The surface this antibody covered was a mostly helical stretch at the N-terminus of a putative gamma-carboxymuconolactone decarboxylase subunit. Everything said here about structures and binding came from computer predictions, with nothing measured in the lab.

Target sequence: MTQSRRSKGLKMIAELYGDIGTEGLKTNAKLAPKLDEYISDFAYGDIYNRNSLTLQQKQIVTISSLITQGCVENELRIHIHGGLNAGLTEEQIIDICVHSLPYIGFPRVTNALETAHKVFEERKKK

Starting antibody Fv: VH: EVQLVQSGAEVKKPGSSVKVSCKASGGSKSKILISWVRQAPGQGLEWMGVIFIAFDYPNYAQKFQGRVTITADESTSTAYMELSSLRSEDTAVYYCARIFFYAGESDYIQYWGQGTLVTVSS VL: NFMLTQPHSVSESPGKTVTISCTRSSGSITDDPVQWYQQRPGSAPTTVIYDNNKRPSGVPDRFSGSIDSSSNSASLTISGLKTEDEADYYCQSLDLDSDIFVFGGGTKLTVL

Modelled complex:
């Protein structure tokens, strides 16, 4: 079953993140052998392939969790790209940030909006 | 748009090996998933294995485990299938095929290569 | 592991409707989605149905697919049959437990 988890995970990573995801996974494999397998098999093969939430709903949960955690700008940037690739709109990404405000406060929300703005600008240049 | 171009026909002796190439063009580079399927003269389609080019990650049909090696060159978007210890029964047209995948839908072969005839004779 | 069994050949007149069956030997036909491929003589196969009943872009709506759990089978139906539909047709399913593709033996369709 490890190969089945692996195949599901690699497909999910390629779908959500494209080249950013595939190159990131290779970098993790070089720097910390087996980390790529934990990411592909467990995070994406097992967790992201659970079927009660849509891919967009999963990205909303992930982005919200990263905004709340804070200090994970690179991960937040990647997952905002993933949210847009899964079909979330820029307006929806902004609303994920703003909806969190009563619970996590202005500093985390304004940082998240700045990261979202950078992602939106990156995607316009492509 | 998406195209799969295979290497040319080959004639091989029993006991030797053959390596067929399949160059993919068009579509997303990160989602190139190439399957290998063969068809002996007058026979049906037989699946051999698959490779996810971006990750150089192959899977093989049990029948061919140990005799087939599927590899990839990501920089050229090319997959290779090498079949060793050839027998006359391995005479077939070998196709590469690109699998489409999307969350919430099943995988399916979207595009087929033109086929490569491999003839094994003494 | 399961097998997919198809009739060896079927024939029908232009303008009529033909159905090609694909029977699964073990487990349920509903467990793994079924694809259908058309192969004209001398050519590579092309996909006409995926995910049991969906058509790729460019495939006419006279091609349809279905599954029937009571007979444990899938069917490809071609209505308004044309001489250009004369080909070999293969069903295929993915065995999710082993991550392998399983092809049916193929059905030769002759259009009179």
């Amino acid at each position: 079953m490890t190969q089945s988890r692996r195949s599901k995970g690699l497909k999910m990573i390629a779908e959500l993140y494209g080249d950013i995801g595939t190159e990131g996974l290779k970098t993790n494999a070089k720097l910390a052998p087996k980390l790529d397998e934990y990411i592909s098999d467990f995070a994406y093969g097992d967790i992201y392939n659970r079927n009660s939430l849509t891919l967009q709903q999963k990205q909303i949960v992930t982005i919200s969790s990263l905004i709340t955690q804070g200090c994970v700008e690179n991960e937040l940037r990647i997952h905002i790209h993933g949210g847009l690739n899964a079909g979330l709109t820029e307006e929806q990404i902004i609303d994920i940030c703003v909806h969190s405000l009563p619970y996590i406060g202005f500093p985390r929300v304004t940082n998240a909006l700045e990261t979202a703005h950078k992602v939106f600008e990156e995607r316009k240049k492509k | 748009e998406v195209q799969l171009v295979q290497s040319g026909a080959e004639v091989k002796k029993p006991g030797s090996s053959v390596k067929v190439s399949c160059k993919a063009s068009g579509g997303s580079k990160s989602k190139i998933l190439i399957s290998w399927v063969r068809q002996a003269p007058g026979q049906g389609l037989e699946w051999m294995g698959v490779i996810f080019i971006a990750f150089d990650y192959p899977n093989y049909a049990q029948k061919f485990q140990g005799r087939v090696t599927i590899t990839a060159d990501e920089s050229t978007s090319t997959a290779y299938m090498e079949l060793s210890s050839l027998r006359s029964e391995d005479t077939a047209v070998y196709y590469c095929a690109r699998i489409f995948f999307y969350a919430g839908e099943s995988d399916y072969i979207q595009y087929w290569g033109q086929g490569t005839l491999v003839t094994v004779s003494s | 592991n399961f097998m997919l069994t198809q009739p060896h050949s079927v024939s029908e007149s232009p303008g009529k409707t033909v159905t090609i069956s694909c029977t699964r030997s073990s487990g349920s036909i509903t467990d793994d989605p079924v694809q259908w491929y058309q192969q004209r003589p001398g050519s590579a196969p092309t996909t006409v149905i995926y995910d049991n009943n969906k058509r790729p872009s460019g495939v006419p709506d006279r091609f349809s697919g279905s599954i029937d759990s009571s007979s444990n089978s899938a069917s490809l139906t071609i209505s308004g049959l044309k001489t250009e539909d004369e080909a070999d047709y293969y069903c295929q399913s993915l065995d999710l437990d082993s991550d392998i593709f399983v092809f049916g033996g193929g059905t030769k369709l002759t259009v009179l």

Numbering runs sequentially along each chain and follows no antibody scheme. Binder residues are marked VH or VL, and unmarked residues belong to the target. Each variant was built on, and compared with, the working design, meaning the best one so far.

The first variant combined VH Tyr102 to Arg with VL Leu96 to Asp. The tyrosine had rested against Glu15, while the leucine only grazed Ser4. The model suggested that the pair raised affinity, and both changes entered the working design. VH Arg102 still lay against Glu15, and VL Asp96 formed a salt bridge with Lys8. Each put an opposite charge beside a charged target residue, a plausible benefit, though neither could be credited alone.

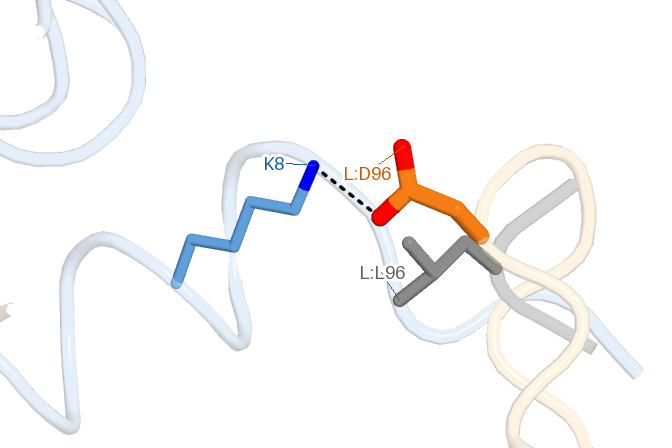
VL Leu96 to Asp beside Lys8, with the old side chain in gray, the new one in orange and the target in blue. In every panel, a dashed line is a polar contact in that particular model; the text follows the consensus of the predictions, so the two can differ.

Next came VH Arg102 to Lys, at the Glu15 contact, and VL Ser98 to Thr, where the serine brushed Met1 and Gln3. With both applied, binding was expected to hold about steady, and the working design stayed as it was. The lysine kept the Glu15 contact and the threonine had no lasting partner. Either positive side chain seemed acceptable beside the glutamate.

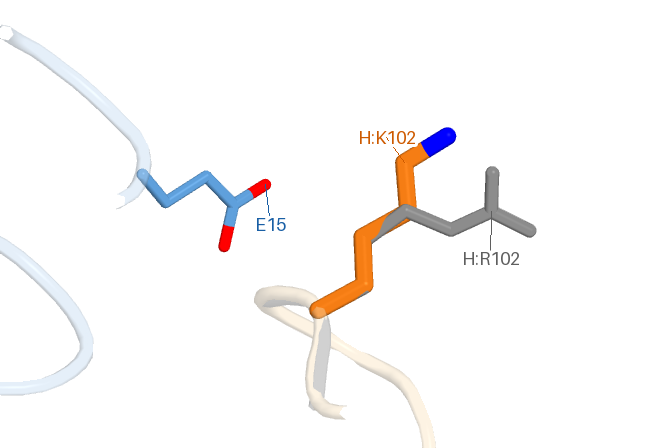
VH Arg102 to Lys, shown with Glu15.

VL Ile100 to Glu altered a residue with no consistent target contact. Predicted affinity stayed about the same, and the change was left out. The glutamate found no partner either, which probably explained the indifference, although VH Lys31 lost a contact with Glu15.

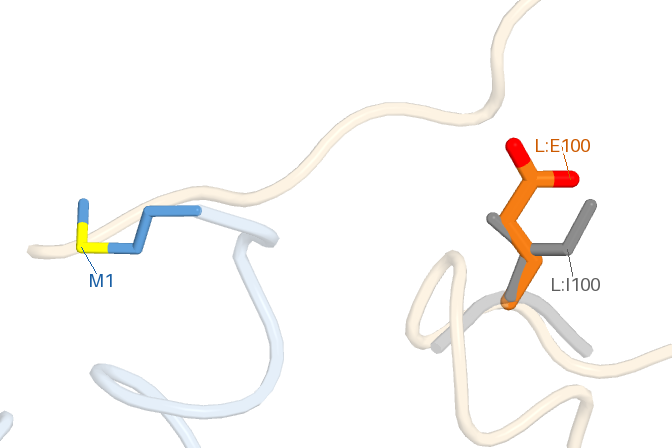
VL Ile100 to Glu, shown with Met1.

VL Asp99 to Lys reversed the charge of a residue lying against Gln3. The modelled antibody now bound less readily, so the aspartate stayed. The lysine touched Met1, Gln3 and Ser4, but it also brought positive charge toward a helix bearing Lys8 and Lys11, which may have outweighed the wider contact.

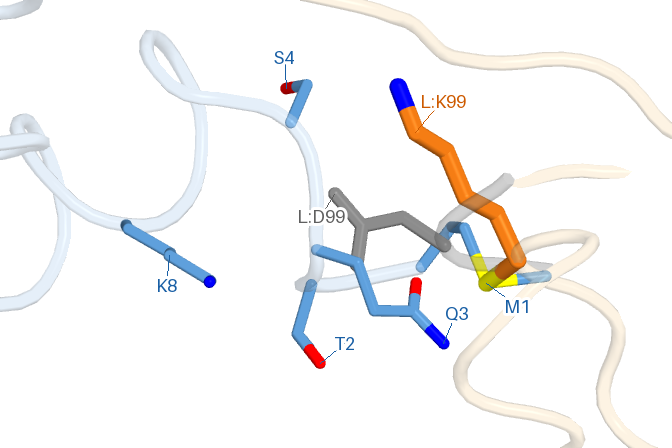
VL Asp99 to Lys among Met1, Thr2, Gln3, Ser4 and Lys8.

VL Ser98 to Asp revisited the serine that skimmed Met1 and Gln3. With this change, the binder was predicted to track the working design closely, and it was not adopted. The aspartate only grazed Met1, suggesting that extra negative charge did little without a partner in reach.

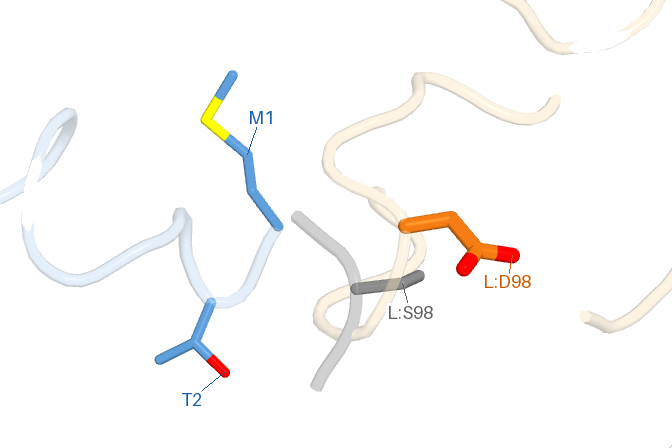
VL Ser98 to Asp near Met1 and Thr2.

VH Phe101 to Val shrank a CDR-H3 side chain that packed against Lys11. The model put affinity far lower than before, and the phenylalanine was retained. The variant could not be placed reliably on the target, so its contacts were unknown. A broad ring can cover the hydrocarbon stem of a lysine, and valine was probably too short to do that job.

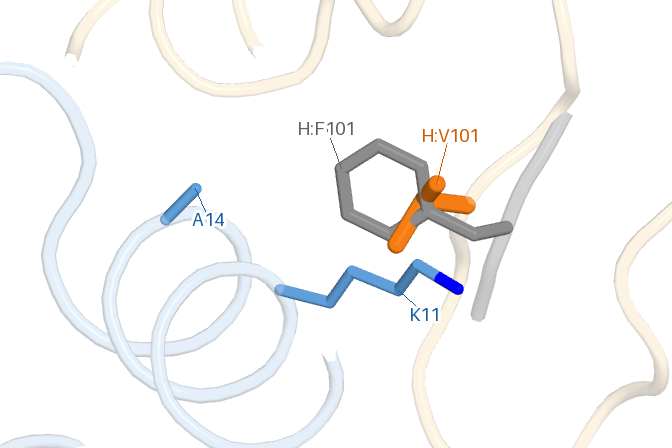
VH Phe101 to Val, overlaid on the working design's pose, with Lys11 and Ala14.

VH Phe52 to Trp was paired with VL Asp97 to His. The phenylalanine sat against Leu10, Lys11 and Ala14, while the aspartate just reached Thr2. Binding was expected to weaken, and neither change was kept. The tryptophan held Leu10 and Lys11 but not Ala14, and the histidine brushed Met1 and Thr2. Elsewhere, VH Ser28 and VH Ser30 gained hydrogen bonds to Asp19 as VH Lys31 left Glu15. The larger ring may have shifted the fit, though its effect was not isolated.

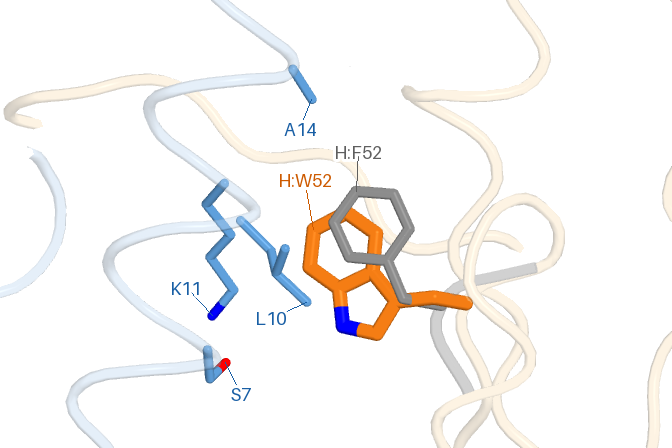
VH Phe52 to Trp with Ser7, Leu10, Lys11 and Ala14.

VH Ser30 to Lys and VH Arg102 to His replaced residues touching Gly18 and Glu15, respectively. Predicted affinity went down, and the pair was dropped. The lysine met Asp19 and Thr22 and formed a salt bridge with Glu23, but came close to Lys26. The histidine hydrogen-bonded to Glu15, while VH Ala103 lost contact with Met12. Repulsion from Lys26 or the loss of arginine's charge could have been responsible.

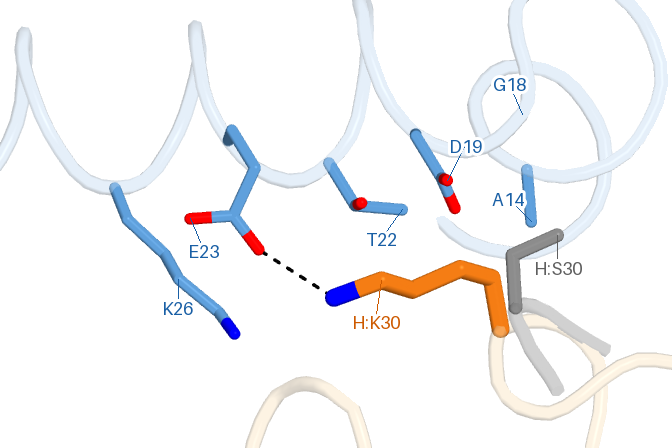
VH Ser30 to Lys with Gly18, Asp19, Thr22, Glu23 and Lys26.

VH Pro58 to Thr changed a CDR-H2 residue that had no stable contact with the target. The antibody now bound more readily in the model, and the threonine joined the working design. It only grazed Gln3, and VH Lys31 lost its Glu15 contact, so the contacts did not explain the gain. Removing proline's backbone constraint may have helped the loop settle.

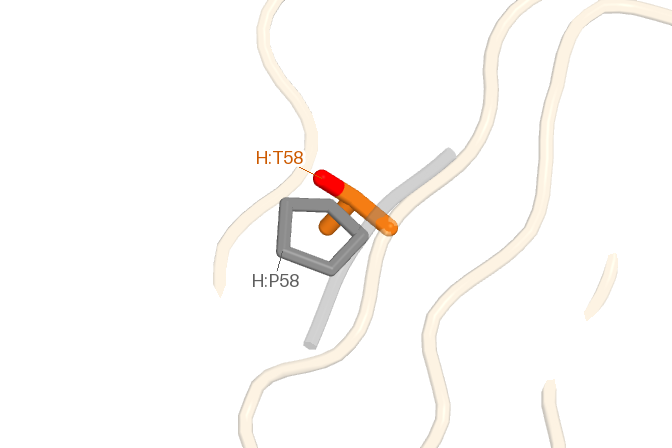
VH Pro58 to Thr, with no target residue close enough to draw.

VH Phe55 to Asn came with VH Tyr57 to Phe. The phenylalanine had covered Leu10, Ile13, Ala14, Thr22 and Leu25, and the tyrosine lay along Gln3, Arg6, Ser7 and Leu10. Carrying both changes, the binder was predicted to underperform the working design, so they were set aside. VH Phe57 kept the tyrosine's neighbors, but VH Asn55 touched only Leu10. Uncovering that largely hydrophobic patch was the likelier cost, despite a new backbone hydrogen bond from VH Thr58 to Gln3 and a salt bridge from VL Asp99 to Lys11.

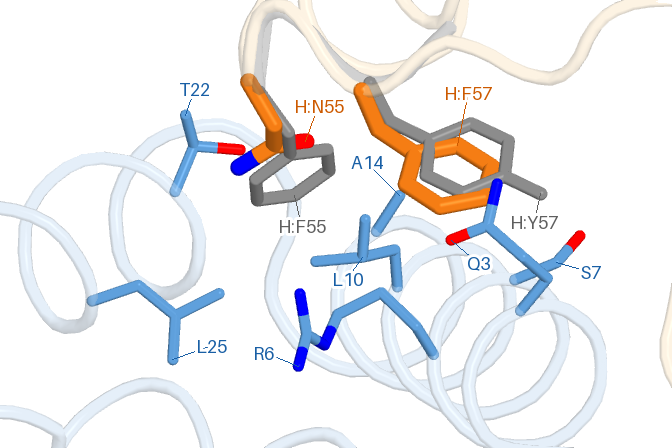
VH Phe55 to Asn and VH Tyr57 to Phe with Gln3, Arg6, Ser7, Leu10, Ala14, Thr22 and Leu25.

VH Ser30 to Arg changed the Gly18 contact on its own. The model indicated lower affinity, and the serine remained. The arginine touched Gly18 and formed a salt bridge with Asp19 but, like the earlier lysine, approached Lys26. In both cases, a nearby like charge may have cost more than the new salt bridge returned.

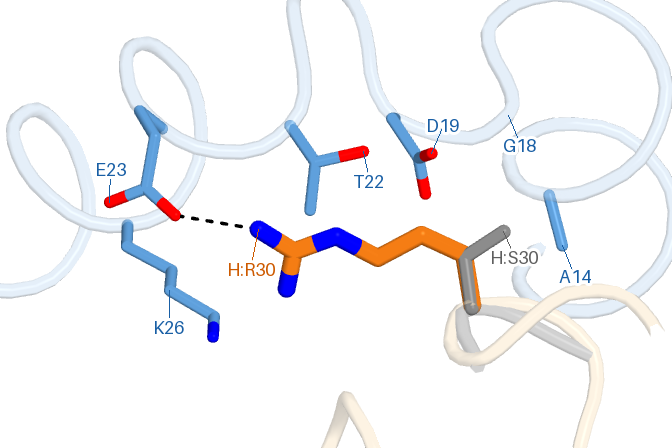
VH Ser30 to Arg with Gly18, Asp19, Thr22, Glu23 and Lys26.

VH Ser30 to Tyr, again at Gly18, was combined with VH Ala103 to Trp, where the alanine touched Met12 and made a backbone hydrogen bond to Glu15. Binding was expected to persist largely unchanged, and neither was carried forward. Both residues kept the old contacts, with the tyrosine adding Asp19 and Thr22 and the tryptophan adding Thr54 and Leu55. VH Asn59 gained packing against Gln3, while VH Lys31 lost Ala14. Covering more surface brought no evident net benefit, although the two changes could have offset each other.

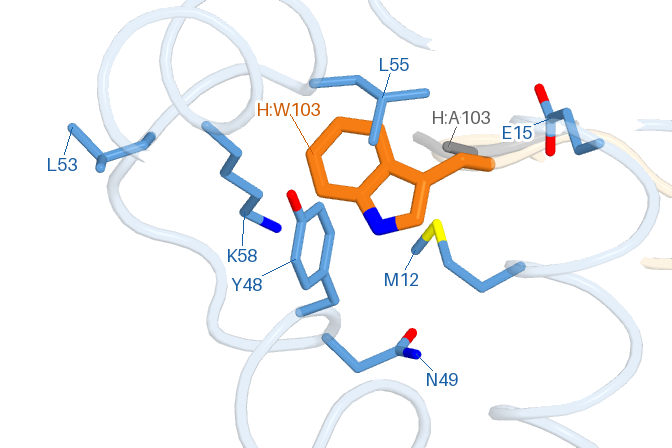
VH Ala103 to Trp with surrounding residues including Met12, Glu15 and Leu55.

VH Asp107 to Asn and VL Asp96 to Thr neutralized the salt-bridge partners of Lys11 and Lys8, respectively. Predicted affinity fell, so both aspartates stayed. The asparagine hydrogen-bonded to Lys11, the threonine preserved a backbone hydrogen bond to Ser4, and VH Ala103 gained packing against Glu15. Both salt bridges were gone, however, suggesting that at least one of them mattered.

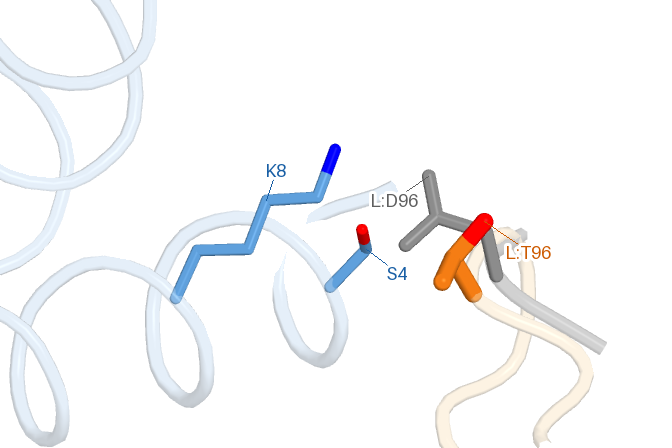
VL Asp96 to Thr beside Ser4 and Lys8.

VL Asp97 to Asn removed the charge from a residue in only glancing contact with Met1 and Ser4. The modelled antibody bound much as before, and the working design stood. The asparagine made the same faint contacts. With no salt bridge to lose, this charge appeared dispensable.

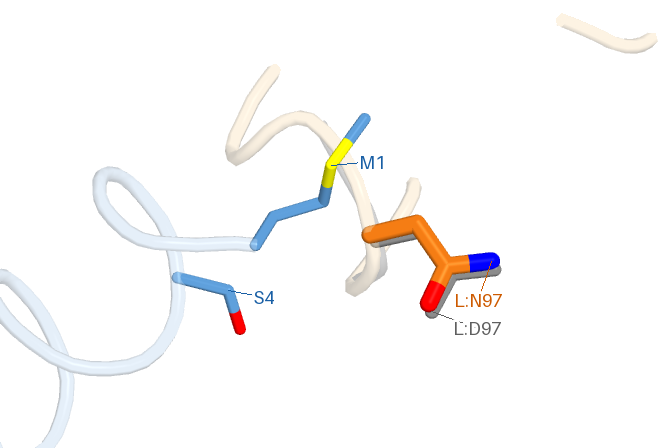
VL Asp97 to Asn beside Met1 and Ser4.

VH Phe52 to Tyr was joined by VH Thr58 to Gln. In the working design, the phenylalanine rested on Leu10 and Lys11, and the threonine skimmed Gln3. With these included, predicted binding fell far short of the working design, and both were discarded. The tyrosine kept the same partners and the glutamine made a backbone hydrogen bond to Gln3. VH Asn59 also packed against Gln3, while VH Ala103 lost Met12. These shifts did not account for so large a drop. Burying a hydroxyl might have been costly, but the glutamine could not be ruled out.

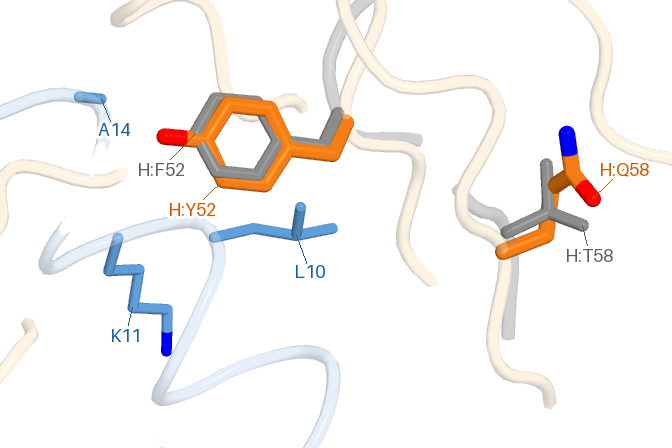
VH Phe52 to Tyr and VH Thr58 to Gln with Leu10, Lys11 and Ala14.

The best design overall carried VH Tyr102 to Arg, VL Leu96 to Asp and VH Pro58 to Thr. It ranked far above the start in predicted binding, with moderate confidence in its modelled interface.

Final design: VH: EVQLVQSGAEVKKPGSSVKVSCKASGGSKSKILISWVRQAPGQGLEWMGVIFIAFDYTNYAQKFQGRVTITADESTSTAYMELSSLRSEDTAVYYCARIFFRAGESDYIQYWGQGTLVTVSS VL: NFMLTQPHSVSESPGKTVTISCTRSSGSITDDPVQWYQQRPGSAPTTVIYDNNKRPSGVPDRFSGSIDSSSNSASLTISGLKTEDEADYYCQSLDDDSDIFVFGGGTKLTVL

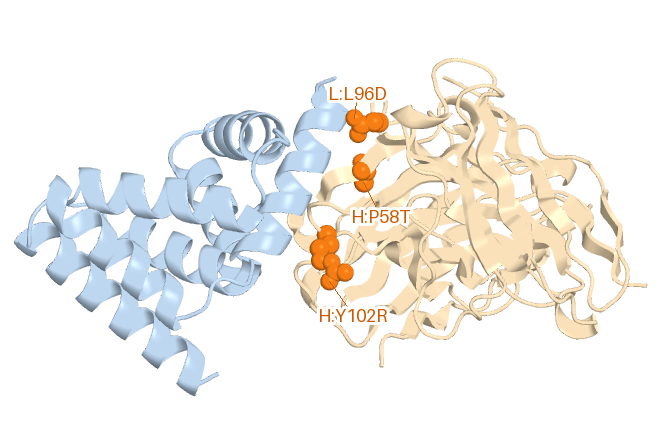
The final complex, with the target in pale blue, the binder in pale orange and side chains that differ from the start as orange spheres.

Against this target, the predictions favored an aromatic core with acidic residues alongside. VH Phe101 covered Lys11 and Ala14, VH Phe52 met Leu10 and Lys11, VH Phe55 filled the patch around Ile13 and Leu25, and VH Tyr57 lay between Gln3 and Leu10. The case for VH Phe101 was clearest, since the other rings were changed only in paired variants. Beside them, VH Asp107 and VL Asp96 matched Lys11 and Lys8, and the untested VH Glu74 matched Lys26. Arginine or lysine seemed to suit VH position 102 next to Glu15, and threonine was preferred over proline at VH position 58.

The predictions argued against shrinking VH Phe101 and against positive charge at VH position 30 or VL position 99. Less directly, they disfavored a small polar residue at VH position 55, a larger or more polar ring at VH position 52, and neutralizing both aspartates that paired with Lys8 and Lys11. Changes at the loosely contacting VL rim offered little predicted gain.